The target is a eukaryotic ABM domain-containing protein.

Target sequence: MVYTLTVHLYANEDPESIPRIKAKLIEASRVYKQDKETVDWIVMQDVHDPRAFTIVERFEQESSQKYHLENPYWKTFDPYVVPLLGKPMDLRRHEELDISKEVKVPA

Starting nanobody, numbered sequentially along the chain: DVQLVESGGGLVQPGGSLRLSCAYSGSTSNIFSMDWYRQAPGKERELVAGILRNFLIGADSTNYADSVKGRFTISRDSAKNTVYLQMNSLKPEDTAVYYCNAVRLGYGGASDYWGQGTQVTVSS

Backbone model:
């Protein structure tokens, strides 16, 4: 099953942090989505709060995360972005639910 | 600030084992790396082993100097806020003061923190 992480980022109060995070996320999406066994690497900014960003990292399976670690890009990405945040990243792990078959929703 | 305290050094015979501990405390969020370095008398400090934190998948990546691969293992126990260096098949050339280092990512950039060091002596 596709293994998906959601990561929520919140920029600190430095006025330069928002544009720096935004630009770095755009670059990272283009880099990471090409990694082996990576289904997609989506970056988003909240429509109401410009300090709030969300990443969706979709892998073919849980073990596919090893290719993210093998890509040396993260060793420059993480140190660039983490100092620009006002609070720790909120990371959540998911198995994407299989919708290929019908199910009955309980009453 | 991050505070680092090494322990577990001592005198051991060639072929023996030791486990070093590095207890970390203080502002421990955003620690990017926890490393062990060593310095023998008259020599430059060298990296022995390290743990880097990938924040986007919440996982650690380890690395080792060629001279210790297969003999030393670095690990982290997050519940105890401690990084370990398990040293097996020790050789006289492993004799050194071993230092724990942490790099923390903060708003002003990266900051280095060092422990006091612990002596390891490999001698018959």
């Amino acid at each position: 099953m596709v293994y998906t992480l959601t990561v929520h980022l919140y920029a600190n109060e430095d006025p330069e942090s928002i544009p720096r995070i935004k630009a770095k996320l755009i670059e990272a999406s283009r880099v990471y989505k090409q990694d082996k066994e990576t289904v997609d690497w989506i970056v988003m900014q909240d429509v109401h709060d410009p300090r709030a960003f969300t990443i969706v990292e979709r892998f073919e399976q849980e073990s596919s995360q090893k290719y993210h670690l093998e890509n040396p890009y993260w060793k420059t990405f993480d140190p660039y972005v983490v100092p620009l945040l006002g609070k720790p990243m909120d990371l959540r792990r998911h198995e994407e639910l299989d919708i290929s078959k019908e199910v009955k929703v309980p009453a | 600030d991050v505070q680092l305290v090494e322990s577990g050094g001592g005198l051991v015979q060639p072929g023996g084992s030791l486990r070093l501990s590095c207890a970390y405390s203080g502002s421990t969020s955003n620690i990017f790396s926890m490393d062990w370095y060593r310095q023998a008398p008259g020599k430059e400090r060298e990296l022995v082993a390290g743990i880097l934190r990938n924040f986007l998948i919440g996982a650690d990546s380890t690395n080792y100097a060629d001279s210790v691969k297969g003999r030393f293992t670095i690990s982290r126990d997050s519940a105890k806020n401690t990084v370990y260096l398990q040293m097996n098949s020790l050789k006289p050339e492993d004799t050194a003061v071993y230092y724990c280092n942490a790099v923390r990512l903060g708003y002003g950039g990266a900051s280095d923190y060092w422990g006091q060091g612990t002596q390891v002596t490999v001698s018959s």

All structures here are computed, and whether a mutation raises or lowers binding is a prediction that no experiment has checked.

What does Y107→R, in the binder's CDR3, do to the starting design?

Prediction: The variant scores above the start and becomes the working design. Y107 rests against N12 in a target loop. Arginine keeps that contact and adds a salt bridge to the neighbouring E13, so a positive charge near this acidic loop is a plausible source of the gain.

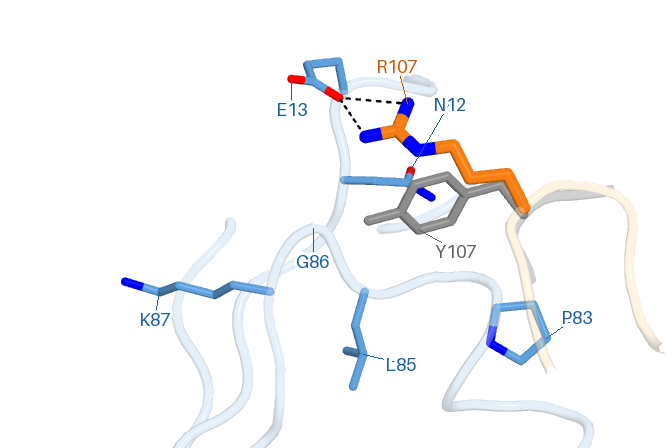
Y107→R near target N12 and E13, with the old side chain gray, the new one orange and target residues blue. Dashes in these pictures mark polar contacts in a single prediction; some don't hold up in repeat predictions, and the text doesn't count them.

How does F32→W, in CDR1, compare with the working design?

Prediction: The mutation is tolerated, with no clear gain, and F32 stays. Phenylalanine lies against the target's helical residues W74 and P79. The larger tryptophan also reaches K75 and D78, but covering these charged neighbours seems to add little.

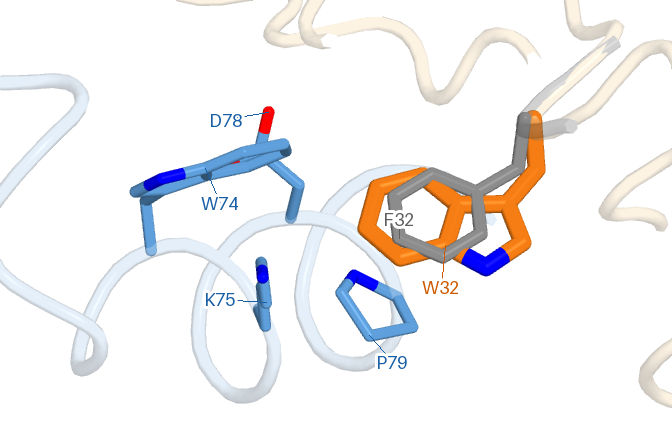
F32→W with target W74, K75, D78 and P79.

What about F32→R at the same position?

Prediction: This change is expected to be harmful and is dropped. Arginine still touches target P79 and makes a hydrogen bond to the K75 backbone, while binder L56 picks up target Y32. However, the contact with W74 disappears. A large aromatic ring against that tryptophan is probably worth more than an exposed hydrogen bond.

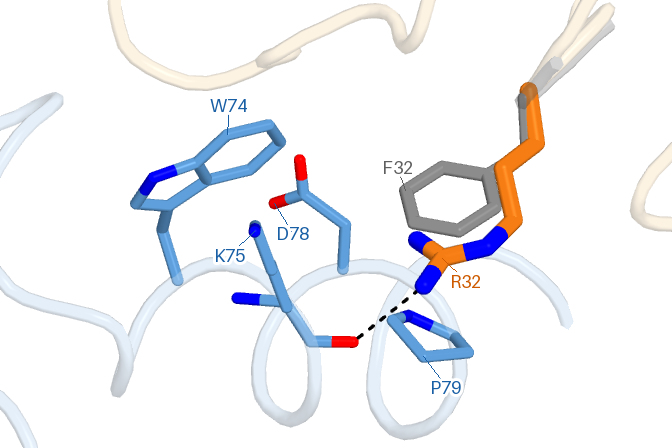
F32→R with target W74, K75, D78 and P79.

What follows from F55→R, in CDR2?

Prediction: The variant scores far below the working design, so F55 is retained. Its ring sits against target D78, V82 and M89, and its backbone hydrogen-bonds to D78. With arginine, the complex cannot be modelled reliably, leaving no new contacts to inspect. A charged group likely suits the greasy V82 and M89 surface poorly, even with an aspartate nearby.

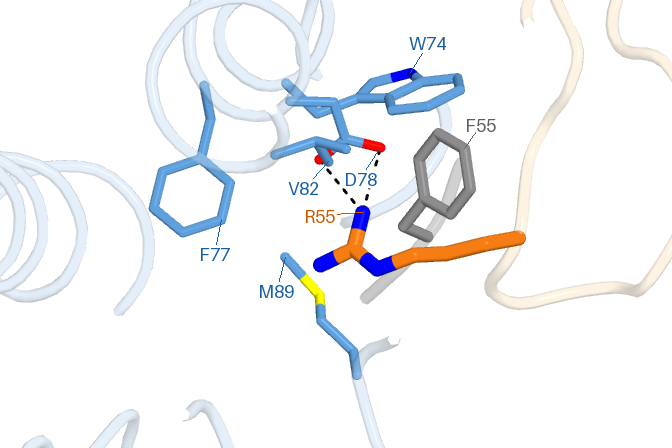
F55→R with target D78, V82 and M89.

How does the neighbouring CDR2 mutation L56→F fare?

Prediction: It is predicted to be advantageous and joins the working design. Leucine contacts target V7, W41, H68, F77 and M89. Phenylalanine keeps F77 and M89 and trades the others for L9, I55, D78 and V81, while binder G58 gains a backbone hydrogen bond to target R93. The ring appears to fill this largely hydrophobic pocket between strands and helix more completely.

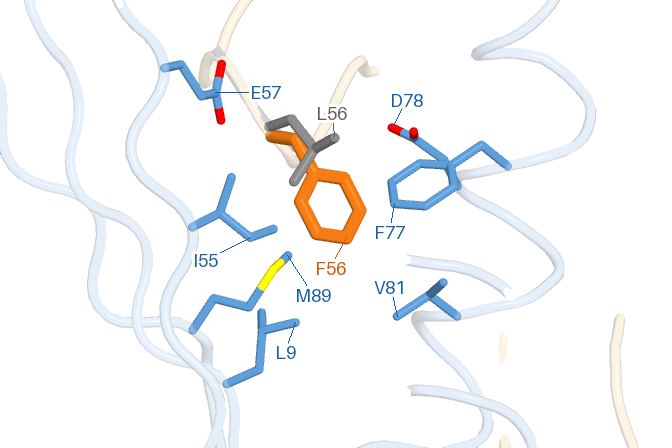
L56→F among target L9, I55, F77, D78, V81 and M89.

What happens when F56→L is combined with G106→A in CDR3?

Prediction: The pair scores below the working design and is discarded. Leucine returns to its former contacts, giving up target L9, I55, D78 and V81. The bond from binder G58 to target R93 also goes, as does the contact of binder R107 with target N12. Position 106 only grazes target P83 with either residue. Since L56→F helped on its own, reversing it is the likelier cause.

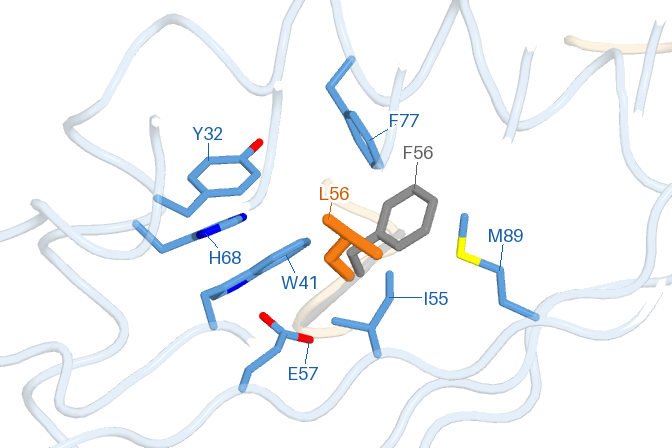
F56→L with target W41, I55, H68, F77 and M89.

What is the effect of L52→D together with I57→L, both in CDR2?

Prediction: Together they appear harmless but bring no benefit, and neither is adopted. Like L52, aspartate touches target W74 and K75, and it adds a salt bridge to K75. Leucine at 57 exchanges target L5 for Q65 while keeping F59, H68, L69 and the backbone bond to R93. Each change could be neutral, or one could offset the other.

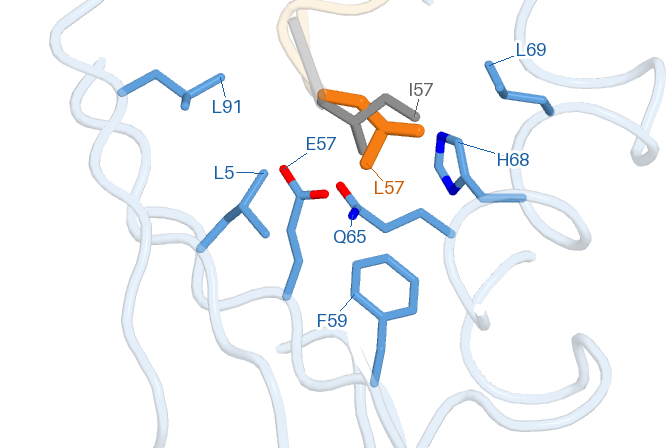
I57→L with target L5, F59, Q65, H68 and L69.

How does the binder respond to R53→F in CDR2 plus R107→L in CDR3?

Prediction: The combination is predicted to be severely damaging and is set aside. Beforehand, R53 only brushes target W74 and D78, while R107 touches N12 and pairs with E13. The variant has no dependable binding pose. Leucine cannot make that salt bridge, which may contribute, but the two mutations cannot be judged separately.

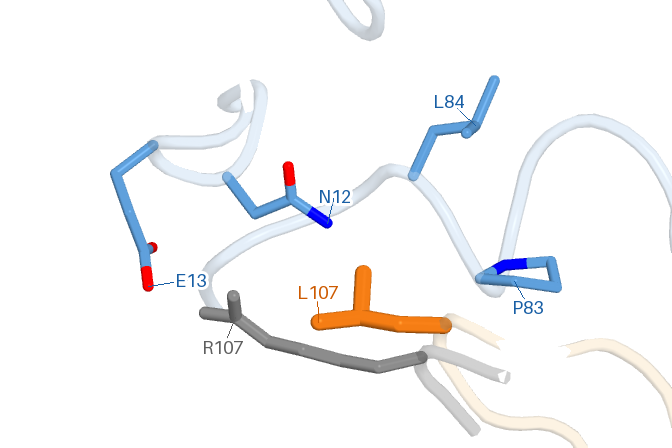
R107→L, laid onto the earlier design's pose, near target N12 and E13.

What does G58→Y do in CDR2?

Prediction: The variant scores level with the working design, which keeps its glycine. Both residues hydrogen-bond to the target's strand residue R93 through the backbone. The tyrosine ring finds no steady partner, so there seems to be room here but little to gain.

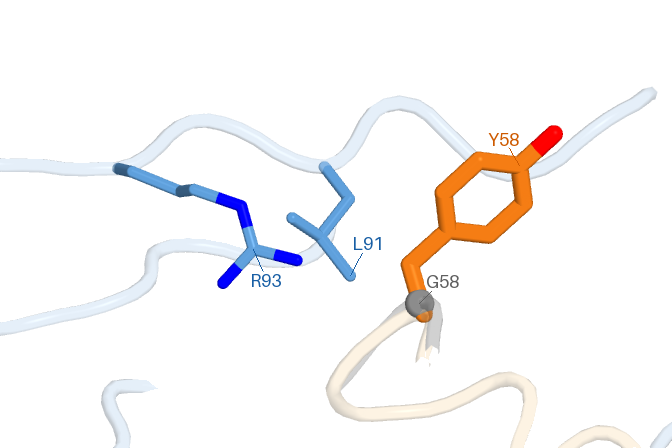
G58→Y beside target L91 and R93.

And how does G58→F compare?

Prediction: This mutation is tolerated, again without improvement, and G58 remains. Phenylalanine leans on target L91, and binder A59 reaches target L69, but position 58 loses its bond to R93. The new hydrophobic contacts may simply balance the lost polar one.

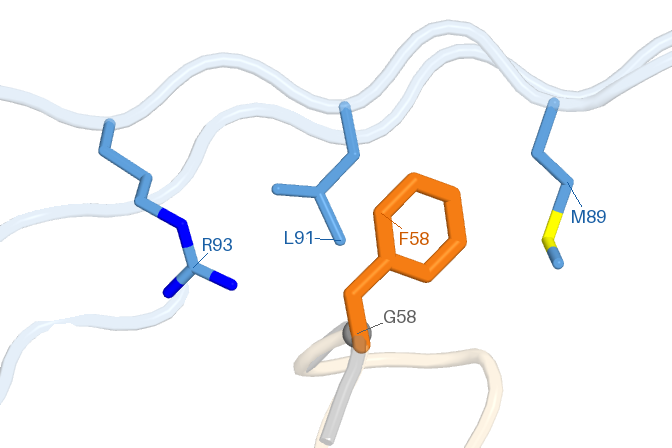
G58→F with target M89, L91 and R93.

What comes of pairing I57→N in CDR2 with L105→P in CDR3?

Prediction: The variant falls far below the working design and is not kept. I57 normally nestles among target L5, F59, H68 and L69, with a backbone bond to R93, and L105 covers P79, V82 and P83 on the helix. No trustworthy pose emerges after the change. Asparagine puts a polar group into mostly hydrophobic surroundings, and proline could distort CDR3, so either or both may be responsible.

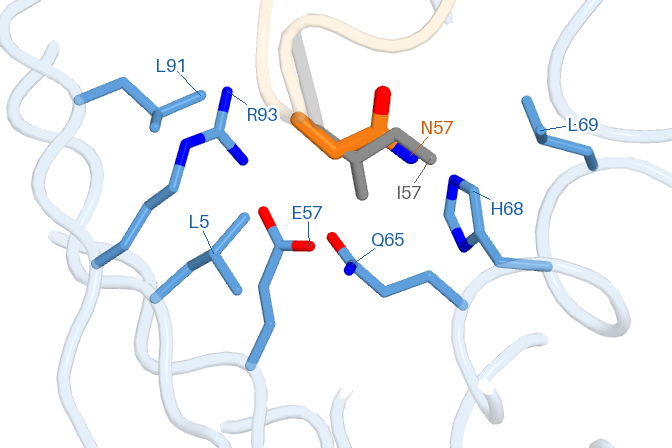
I57→N, laid onto the earlier design's pose, near target L5, H68, L69 and R93.

What does adding a hydroxyl through F55→Y do in CDR2?

Prediction: The computed effect is harmful, and phenylalanine stays. Tyrosine preserves the backbone bond to target D78 and the contacts with V82 and M89. It also lies against D78, and binder F56 gains target V7. These contacts do not explain the decline, though the hydroxyl may be costly to bury.

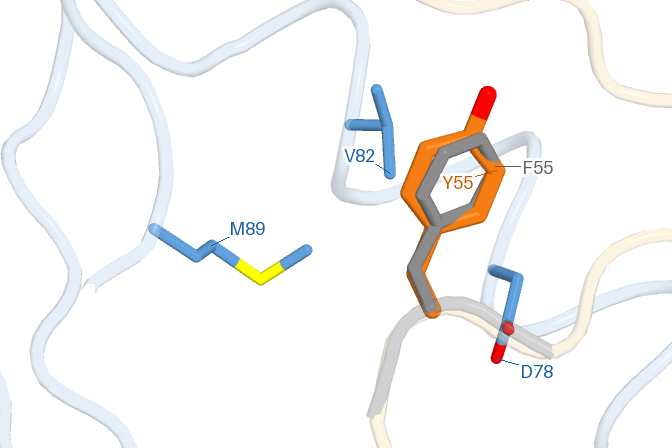
F55→Y with target D78, V82 and M89.

How do S29→W in CDR1 and R53→Y in CDR2 perform together?

Prediction: The pair is predicted to be helpful, and both enter the working design. S29 has no lasting contact, whereas tryptophan spreads over target V82 and the loop residues K87 and P88. Binder N30 lets go of V82, and binder F56 gains target V7. Y53, like the arginine before it, only skims target W74 and D78. The contacts point toward W29, but neither mutation is tested alone.

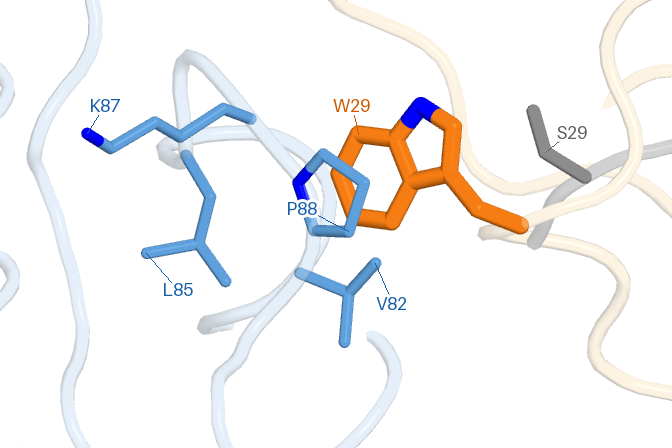
S29→W with target V82, L85, K87 and P88.

What results from F32→H in CDR1 combined with F55→Y in CDR2?

Prediction: This variant scores far below the working design and is abandoned. Histidine keeps target P79 but loses W74. Y55 holds V82, M89 and the backbone bond to D78, though it no longer lies against that aspartate. Added contacts, from binder W29 to target L85 and G86 and from binder I57 to target L5, do not compensate. F55→Y was already unfavorable in an earlier design, and losing W74, as with F32→R, may deepen the drop.

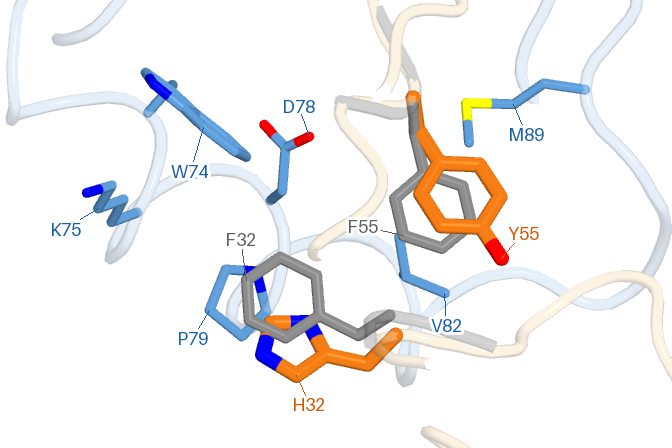
F55→Y and F32→H with target W74, D78, P79, V82 and M89.

How does a larger ring, F55→W, fare in CDR2?

Prediction: It is expected to be very damaging, so F55 remains. Tryptophan keeps the backbone bond and the contacts with target D78, V82 and M89, and binder I57 even gains target L5 and L69. The contacts give no reason for the loss. Since arginine, tyrosine and tryptophan all score below phenylalanine, the site may need a nonpolar ring of just that size.

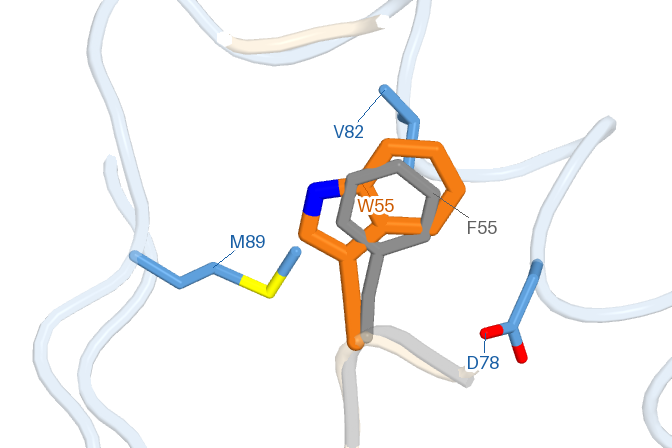
F55→W with target D78, V82 and M89.

What does R107→K change in CDR3?

Prediction: The swap is predicted to be harmless, with no advantage, and arginine is retained. Lysine loses the salt bridge to target E13 and only lightly touches N12 and P83. Elsewhere, binder I57 trades target Q65 for L5 and L69. A positive charge near the acidic loop may be enough without a fixed ion pair.

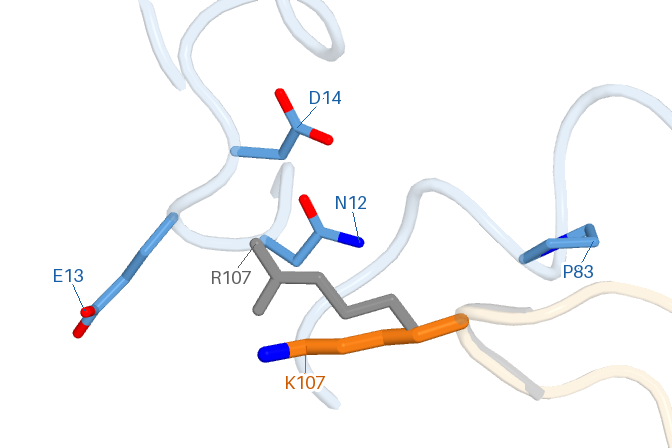
R107→K near target N12, E13, D14 and P83.

What is the outcome of N54→A, in CDR2?

Prediction: The variant scores about even with the working design, and N54 stays. Asparagine hydrogen-bonds to target H68 and touches L69 and W74, whereas alanine keeps only W74. Binder I57 again exchanges target Q65 for L5 and L69. The bond to H68 therefore looks dispensable.

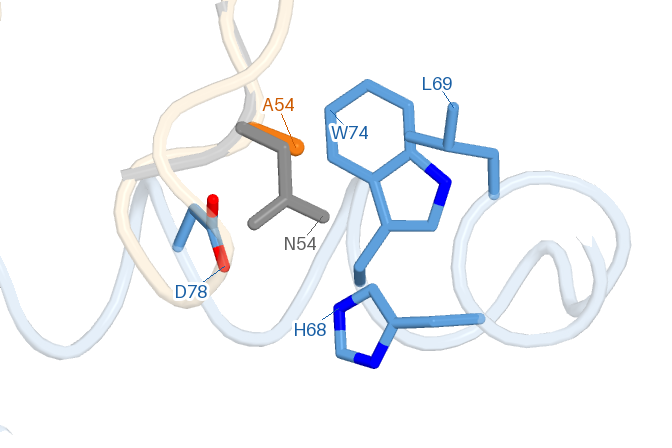
N54→A with target H68, L69, W74 and D78.

How does N54→D in CDR2 fare alongside R107→K in CDR3?

Prediction: The two are tolerated but offer no gain, and neither is carried forward. Aspartate preserves the bond to target H68 and the contacts with L69 and W74, while bringing a negative charge close to D78. Lysine this time keeps the salt bridge to E13. Binder I57 gains target L5 and L69, and binder A59 also reaches L69. Since R107→K alone is neutral, any repulsion from D78 is probably small or offset.

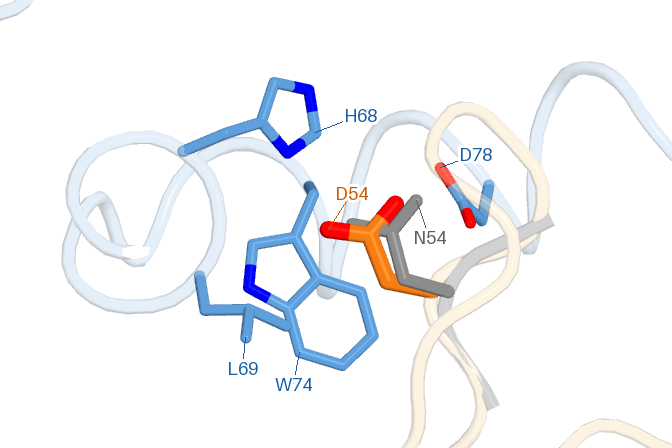
N54→D with target H68, L69, W74 and D78.

What happens with N54→G in CDR2?

Prediction: The mutation is predicted to be strongly harmful and is left out. Glycine loses target H68 and L69 and has only glancing contact with W74 and D78, while binder I57 slips off target F59. Alanine also lacks the H68 bond yet is tolerated, so that loss is an unlikely explanation. More plausibly, glycine weakens the contact with W74 or loosens the loop that positions binder residues 55 to 57.

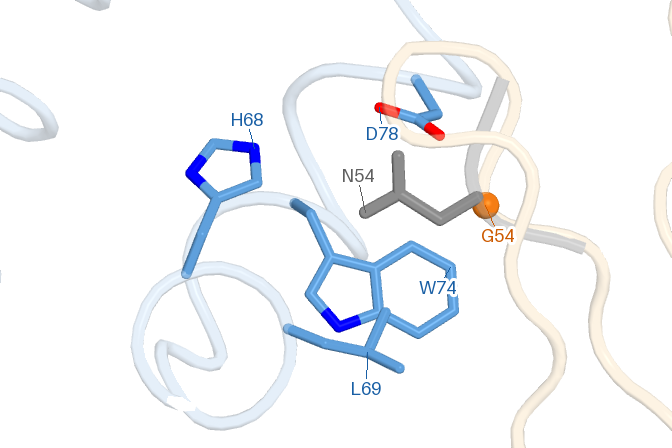
N54→G with target H68, L69, W74 and D78.

The best design overall carries S29→W, R53→Y, L56→F and Y107→R. It scores far above the start, and its interface is predicted with confidence.

Final sequence: DVQLVESGGGLVQPGGSLRLSCAYSGSTWNIFSMDWYRQAPGKERELVAGILYNFFIGADSTNYADSVKGRFTISRDSAKNTVYLQMNSLKPEDTAVYYCNAVRLGRGGASDYWGQGTQVTVSS

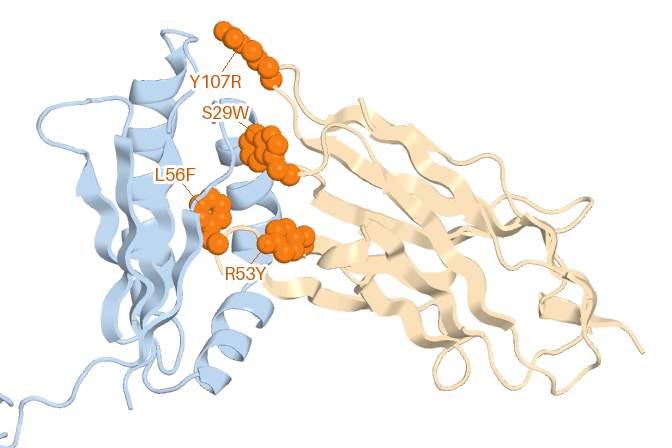
The whole final complex, with the target pale blue, the binder pale orange and side chains that differ from the start as orange spheres.

For this target, the predictions favor a hydrophobic CDR2 core. Binder F56 fills the pocket lined by target V7, L9, I55, F77, V81 and M89, and F55 covers target V82 and M89 while its backbone bonds to D78. Position 57 appears to suit a branched aliphatic side chain against target F59 and H68, with the binder backbone at 57 and 58 bonding to target R93. Binder position 54 accepts asparagine, alanine or aspartate, and 58 accepts glycine, tyrosine or phenylalanine.

Around this core, the models favor a large aromatic at binder position 32 against target W74 and P79, and a positive side chain at 107 near target E13. Binder L105 covers target P79, V82 and P83, and W29, adopted together with Y53, extends the interface to target K87 and P88. The predictions argue against arginine, tyrosine or tryptophan at binder position 55, leucine at 56, glycine at 54 and arginine at 32. The pairs R53→F with R107→L, I57→N with L105→P, and F32→H with F55→Y are also best avoided.